# Mutations of a minibinder against an iron-containing alcohol dehydrogenase

The target was an iron-containing alcohol dehydrogenase from Enterobacteriaceae, possibly a single domain of the enzyme. The site comprised a strand near its N-terminus and a neighbouring patch of loop and strand residues.

Target sequence: MLKVIQSPAKYLQGPDASTLFGQYAKNLADSFFVIADDFVMKLAGEKVLNGLHSHDISCHAERFNGECSHVEINRLIAILKKHGCRGVVGIGGGKTLDTAKAIGYYQKLPVVVIPTIASTDAPTSALSVIYTEAGEFEEYLIYPKNPDMVVMKKKKKKKKKKKRQIKKK

The 80-residue binder met this site mainly through its first strand and second helix.

Starting binder sequence: GKHLYKQEIEFILDVSEEELKEFRRNLEKALKKYAPKAKMKVKKLKNSFEILVTEMEYDYMKDKLAFDKELFKELVKLSQ

Predicted structure:
């Protein structure tokens, strides 16, 4: 009988999650390879990088070209190896996150996923959908474990609900 | 065969008792749908809670992925 024990994954959320993530990320690795497309990098990525830097974690950010393909995965792995990063962060939608998972799997590195789209199907899953460069489905990669950490920004709540919540105890 | 699955979820921000109850209820419902023999325990920690799922017999594409999708759906609700 084969017993499989998965390592625990962590879920972090809050208005400062991108900044606070650094104190938990240092338990995974001392350096991170960070991927996002240009739009996401400007919108959310710089805050993540600053959060890592504020906890003395080095990182190298690289643009994701938009397709979760073996060609793009291998291109990014070569850059990761050149910089010697010891963990992977993906920021964005499903294709970016699937690419980060693939890189971490092939390089045997911790994986952090930071979804930017609430409708993303399963960023917490141990699966990537691989496409050809032409955008055609190629294969599923199914991994032995889920991502090590999922980080989500929490929306603000109105003060009226906070007042009622305080009285509940 | 049987596979053991363990999931730890740690929340950094406050989650109200009501939010935790709703999250737990909906996740248990999803678990019964996709892995009815599995068991789920929720342990409240100081600033977080731990969810342990055991005895989940699964086909990854059919059961585990569907459960992971429902888990994320419920996590999104907590992020709002």
């Amino acid at each position: 009988m084969l017993k499989v024990i998965q390592s625990p994954a962590k879920y972090l959320q809050g208005p400062d999650a991108s900044t606070l993530f650094g104190q938990y990320a240092k338990n995974l690795a001392d350096s991170f390879f960070v991927i996002a497309d240009d739009f996401v990098m400007k919108l959310a990525g710089e805050k993540v990088l600053n959060g890592l830097h504020s906890h003395d974690i080095s990182c190298h950010a690289e643009r994701f070209n938009g397709e979760c393909s073996h060609v793009e995965i291998n291109r990014l792995i070569a850059i990761l190896k050149k910089h010697g990063c010891r963990g992977v962060v993906g920021i964005g939608g499903g294709k970016t996150l699937d690419t980060a998972k693939a890189i971490g799997y092939y390089q045997k590195l911790p994986v952090v996923v930071i979804p930017t789209i609430a409708s993303t199907d399963a960023p917490t899953s141990a699966l990537s959908v691989i496409y050809t460069e032409a955008g055609e489905f190629e294969e599923y990669l199914i991994y032995p474990k889920n991502p090590d950490m999922v980080v989500m920004k929490k929306k603000k709540k109105k003060k009226k609900k906070k007042k009622r919540q305080i009285k509940k105890k | 065969g049987k596979h053991l699955y363990k999931q730890e979820i740690e929340f950094i921000l406050d989650v109200s008792e009501e939010e935790l109850k709703e999250f737990r209820r909906n996740l248990e419902k999803a678990l019964k749908k996709y892995a009815p023999k599995a068991k789920m325990k929720v342990k409240k920690l100081k600033n977080s809670f731990e969810i342990l799922v055991t005895e989940m017999e699964y086909d990854y594409m059919k059961d585990k992925l569907a459960f992971d999708k429902e888990l994320f759906k419920e996590l999104v609700k907590l992020s709002q």

All structures and binding effects were computed, and none was measured in an experiment. Each mutant was made from, and compared with, the best design up to that point, called the working design.

## The binder strand beside target Y11 and Q13

The first mutation, I12M, replaced a binder isoleucine that lay against target L12 and Y24. It was predicted to impair binding. Methionine made a backbone hydrogen bond with target Q13 and reached A17 and L20, but left L12 and Y24. The branched isoleucine probably fitted that hydrophobic spot better.

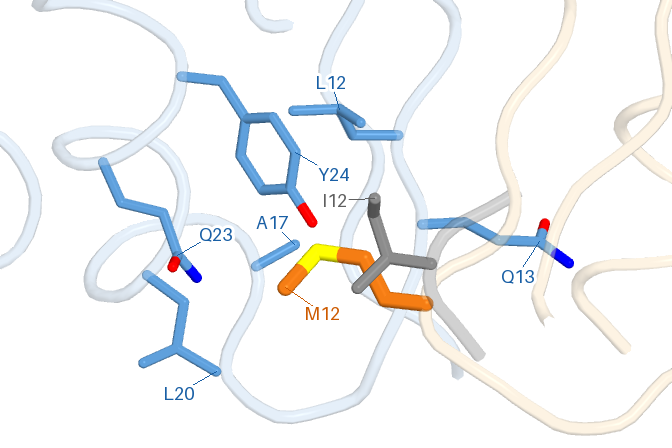
I12M near target L12, L20 and Y24, with the old side chain gray, the new one orange and target residues blue. In every panel, a dashed line is a polar contact in that particular model; the text follows the consensus of the predictions, so the two can differ.

Binder F11, which rested on target Y11 and Q13, was changed by F11I. The modelled interaction became much stronger, and this mutant became the working design. Isoleucine touched only target Y11, and the binder shifted: its V15 reached target K154, its L75 and L78 engaged Q13, and its Y60 left A126 and L127. Removing the bulky ring may have let the binder settle more favorably along the target strand.

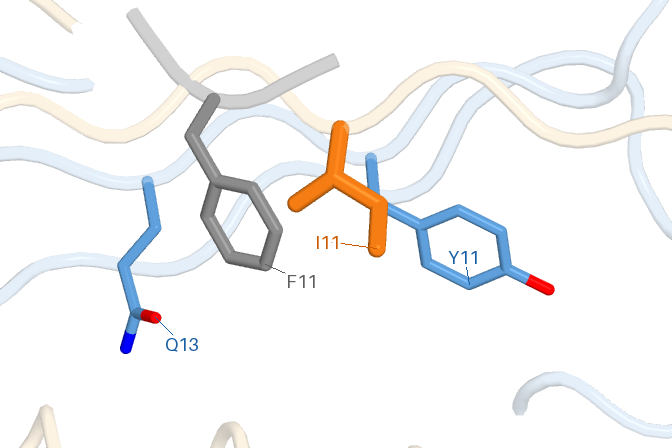
F11I beside target Y11 and Q13.

The next mutant combined I12E, at the contact with target L12 and Y24, and L75F, at a helix leucine touching target Y11 and M152. It was predicted to bind far worse. In a shifted pose, the glutamate lost L12 and Y24 and the phenylalanine lost M152. A charge on a hydrophobic surface and extra bulk in the helix could each have contributed.

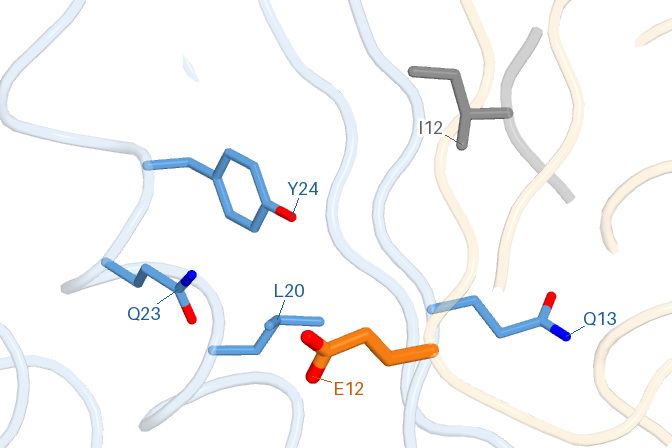
I12E near target Q13, L20 and Y24, with the old binder laid onto the new pose.

## The binder helix and its neighbouring strand

E10Q and D68F together removed binder acids that formed a salt bridge with target K10 and a hydrogen bond with target N146, respectively. The pair was expected to reduce affinity. Glutamine kept the backbone pairing without the salt bridge, while phenylalanine exchanged N146 for target Y11 and T124. The added packing apparently did not repay the lost polar contacts.

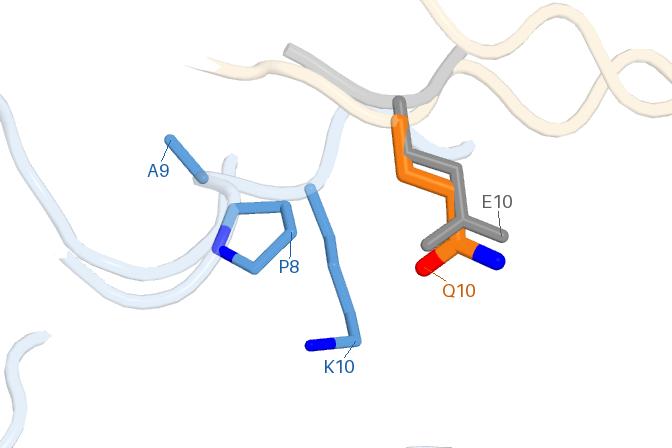
E10Q beside target P8, A9 and K10.

F72Y added a hydroxyl to a binder ring nestled among target P115, D121 to T124, and M152. Predicted binding was essentially unchanged, and phenylalanine was retained. Tyrosine kept all those contacts except D121, suggesting that the shared ring did most of the work.

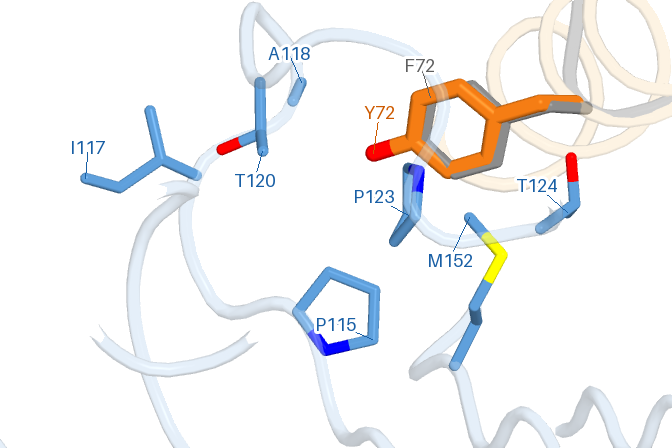
F72Y among target P115, P123, T124 and M152.

L13T altered a binder residue that only grazed target Q13, and the accompanying L75S shortened the leucine lying on target Y11 and M152. The modelled interaction weakened. The binder moved, with threonine against Q13 and serine touching Y11 but no longer M152. Lost hydrophobic contact was a plausible cause, although neither mutation was tested alone.

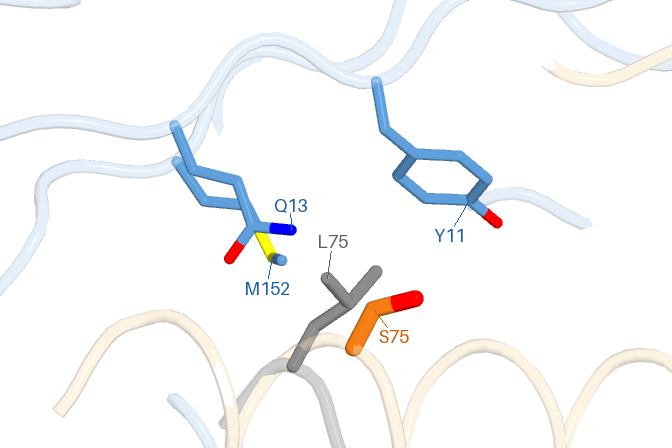
L75S near target Y11, Q13 and M152.

L13T was then paired with D68H, replacing the aspartate that touched target S125 and hydrogen-bonded to N146. This mutant was predicted to bind much worse. Threonine gained hydrogen bonds to target Q13 and K154, but histidine lay on T124 and S125 without bonding to N146. The pose also shifted, and binder D14 lost its backbone pairing with target Q13; either loss may have mattered.

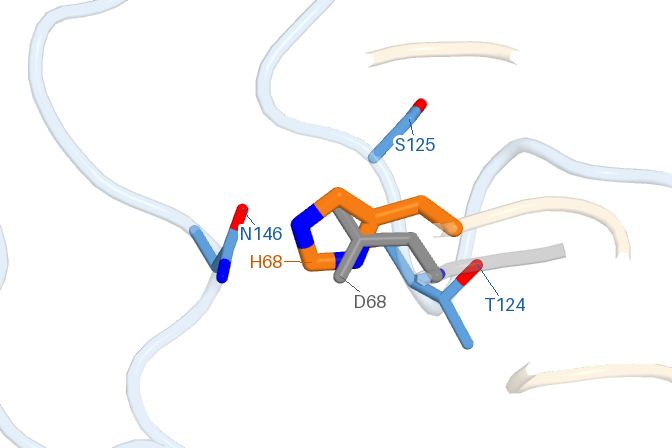
D68H near target T124, S125 and N146.

## Along the binder strand and its flanking loop

In the mutant L4N with D14Q, the leucine had no stable target contact, while the aspartate paired with the backbone of target Q13 and touched P15. The combination was predicted to improve binding and was carried forward. Binder N4 remained free, whereas Q14 kept those contacts and also reached target G14 and L20. Binder E19 gained a salt bridge with target K157. Glutamine's longer reach offered a likely explanation, but its effect was not isolated.

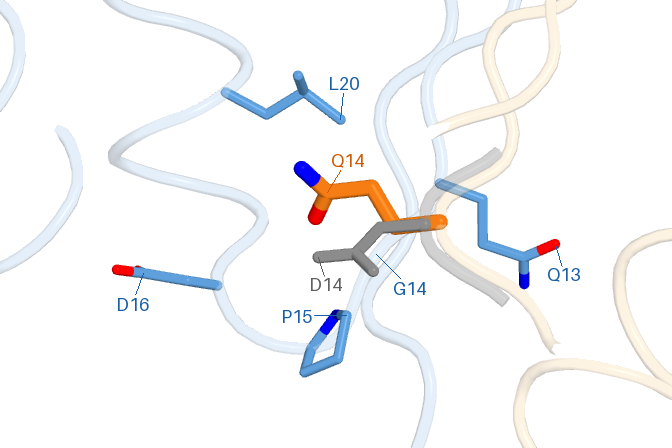
D14Q beside target Q13, G14, P15 and L20.

I11V trimmed the binder side chain facing target Y11. Expected affinity stayed about level, so the working design kept isoleucine. Valine still touched Y11, suggesting that a compact branched residue sufficed. The salt bridge from binder E19 to target K157 disappeared at no evident cost.

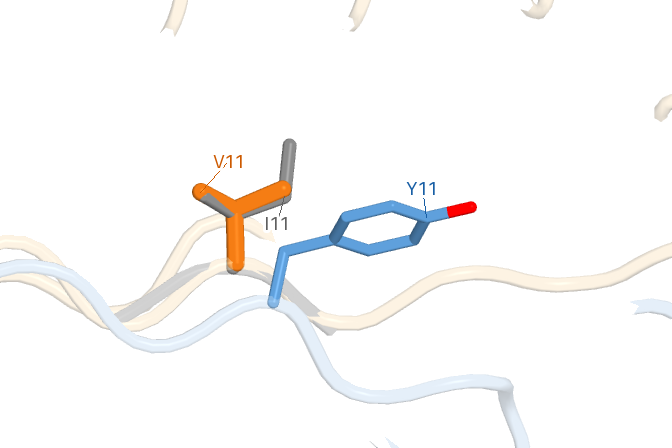
I11V against target Y11.

K6F replaced a binder lysine that brushed target M1, and came with N26K, at a first-helix position without lasting target contact. Together they were expected to enhance affinity, and both entered the working design. Phenylalanine lay against target K3, binder Q7 gained a hydrogen bond to target N146, and binder K69 reached target A122. Binder K26 stayed clear of the target, so the ring was the more obvious contributor, though an indirect effect of the lysine remained possible.

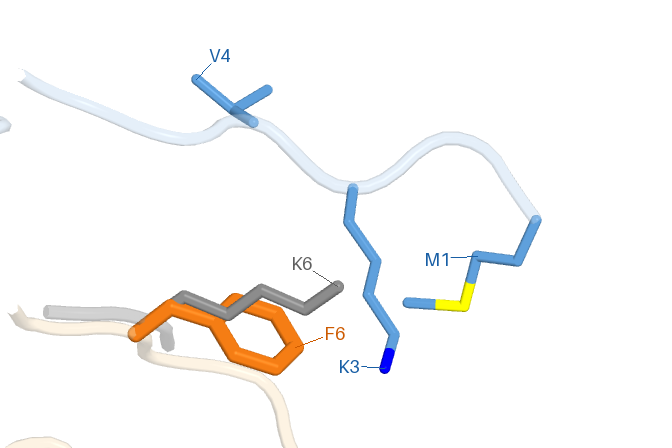
K6F near target M1, K3 and V4.

## Binder acids facing target N146 and P8

D68L, made alone, put a hydrophobic residue in place of the aspartate bonded to target N146. The mutant was predicted to bind worse. Leucine only skimmed target Y11, T124 and N146. Like phenylalanine and histidine before it, it failed to keep the hydrogen bond, which pointed to a preference for the short polar aspartate.

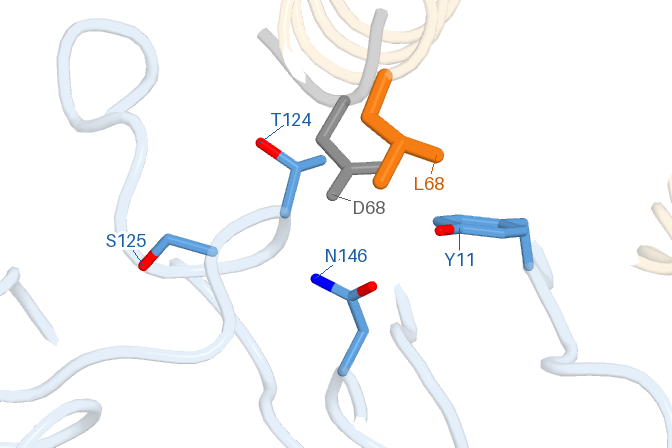
D68L near target Y11, T124 and N146.

Binder E8 lay on target P8 and paired with the backbone of A9, while binder Q80 made glancing contact with target K155. Introducing E8V and Q80L was predicted to impair binding severely. Valine kept the backbone bond but lost P8, and leucine remained marginal. New pairing with target V4 did not compensate, perhaps because the contact with P8 mattered more.

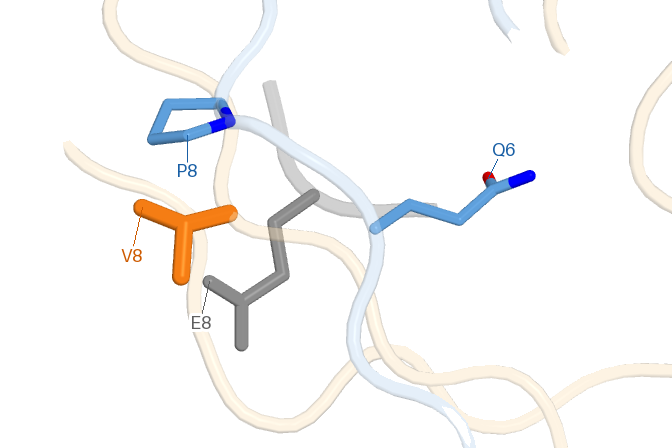
E8V beside target Q6 and P8.

E8Q changed the same glutamate on target P8, this time alongside L13G at the light contact with target Q13. The modelled interaction grew far weaker. Glutamine only brushed target S7, P8 and A9, and binder Q14 lost its backbone bond to target Q13. Flexible glycine may have loosened the strand, so the loss could not be assigned to charge alone.

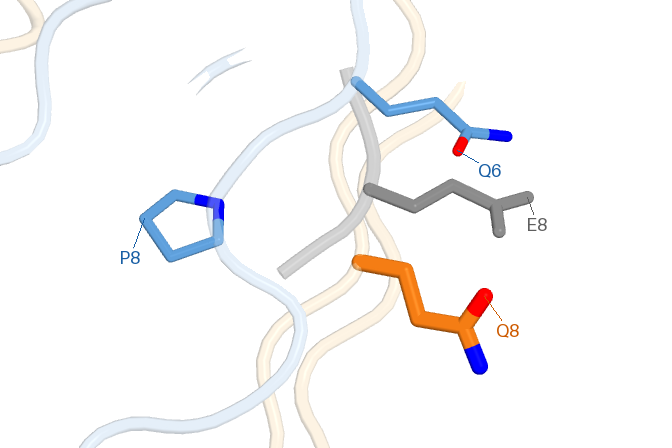
E8Q beside target Q6 and P8.

## The binder helix over target M152 and N146

F72G removed the binder ring seated on target P115, A122 to T124, and M152, while L75Q replaced the leucine on target Y11 and M152. A large drop in affinity was predicted. Glycine held no stable contact, and glutamine kept M152 but lost Y11. The helix had probably lost much of its hydrophobic anchoring.

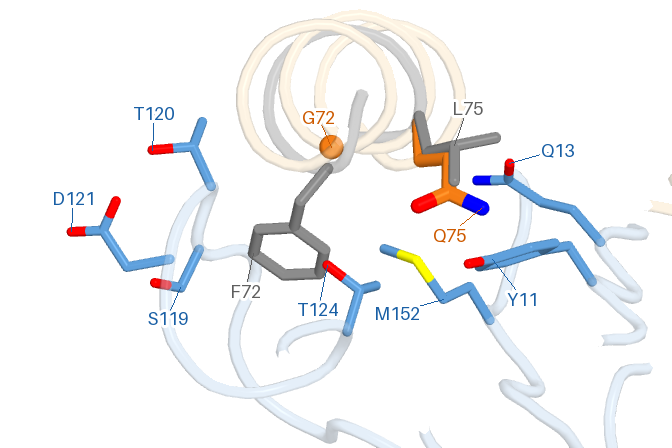
F72G and L75Q near target Y11, T124 and M152.

Another mutant joined K64Q, at a lysine hydrogen-bonded to target N146, with L75V at the contact with target Y11 and M152. It was predicted to bind far worse. Glutamine preserved the N146 bond, while valine touched Q13 and M152 but missed Y11. Valine's shorter reach or the missing positive charge could have been responsible.

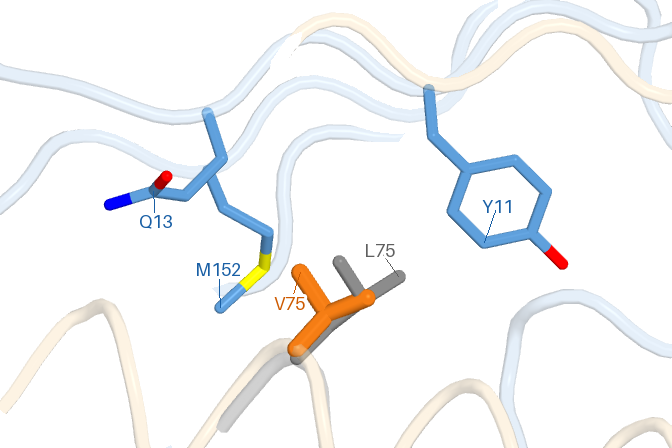
L75V near target Y11, Q13 and M152.

K64R and Q80N changed the lysine bonded to target N146 and the terminal glutamine grazing target K155. They were expected to reduce affinity sharply. Arginine bonded to the backbone of target Y143 instead, asparagine scarcely met K154, and binder L78 and S79 lost contacts with target Q13. These modest rearrangements did not clearly explain so large an effect.

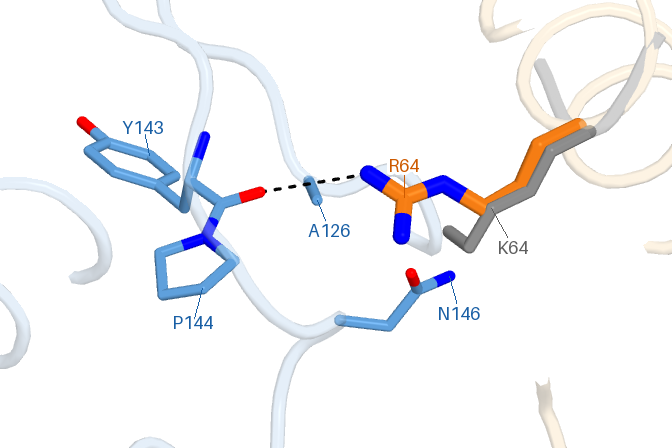
K64R near target Y143, P144 and N146.

S16K, in a binder loop without persistent target contact, was combined with F72W, which enlarged the ring on target P115, A122 to T124, and M152. The modelled interaction was about as strong as before, and neither mutation was kept. Lysine stayed free, and tryptophan traded A122 for target V150, suggesting room for a larger aromatic group. The contacts of binder F6 with target K3 and binder Q7 with target N146 lapsed without a net penalty.

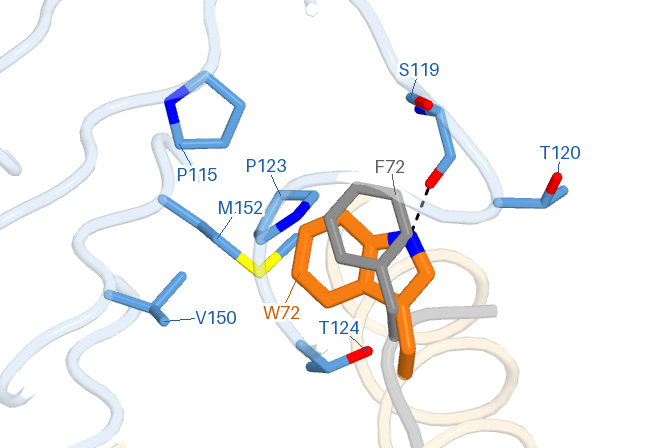
F72W among target P115, P123, V150 and M152.

## The interface as a whole

The best design carried L4N, K6F, F11I, D14Q and N26K. It was predicted to bind far better than the starting binder, and its interface was modelled with confidence.

Final binder sequence: GKHNYFQEIEIILQVSEEELKEFRRKLEKALKKYAPKAKMKVKKLKNSFEILVTEMEYDYMKDKLAFDKELFKELVKLSQ

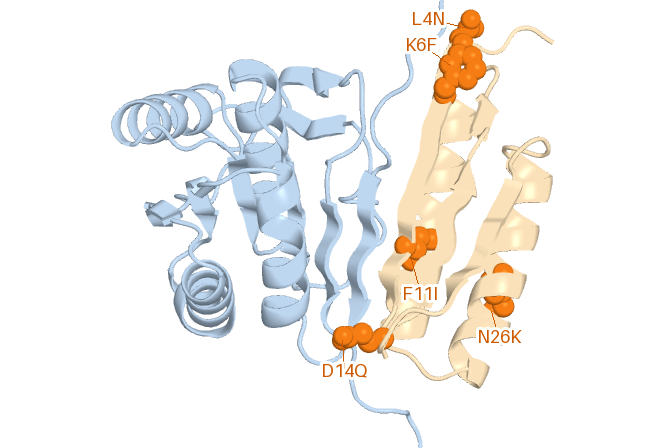
The final complex, with the target pale blue, the binder pale orange and side chains that differ from the start as orange spheres.

The predictions favored a binder strand paired, backbone to backbone, with target A9, Y11 and Q13. The clearest gain came from a compact branched residue at binder position 11, where isoleucine or valine served better than phenylalanine. Isoleucine at binder position 12 suited target L12 and Y24. Evidence from paired mutations also supported glutamates at binder positions 8 and 10, facing target P8 and K10, along with phenylalanine at 6 and glutamine at 14.

On the binder helix, the predictions favored an aromatic ring at 72, leucine at 75 spanning target Y11 and M152, and K64 and D68 bonded to target N146. They argued against methionine or glutamate at binder position 12 and against bulky replacements for D68. Changes at binder positions 13, 64, 75 and 80, and glycine at 72, also appeared best avoided, although each was seen only alongside another mutation.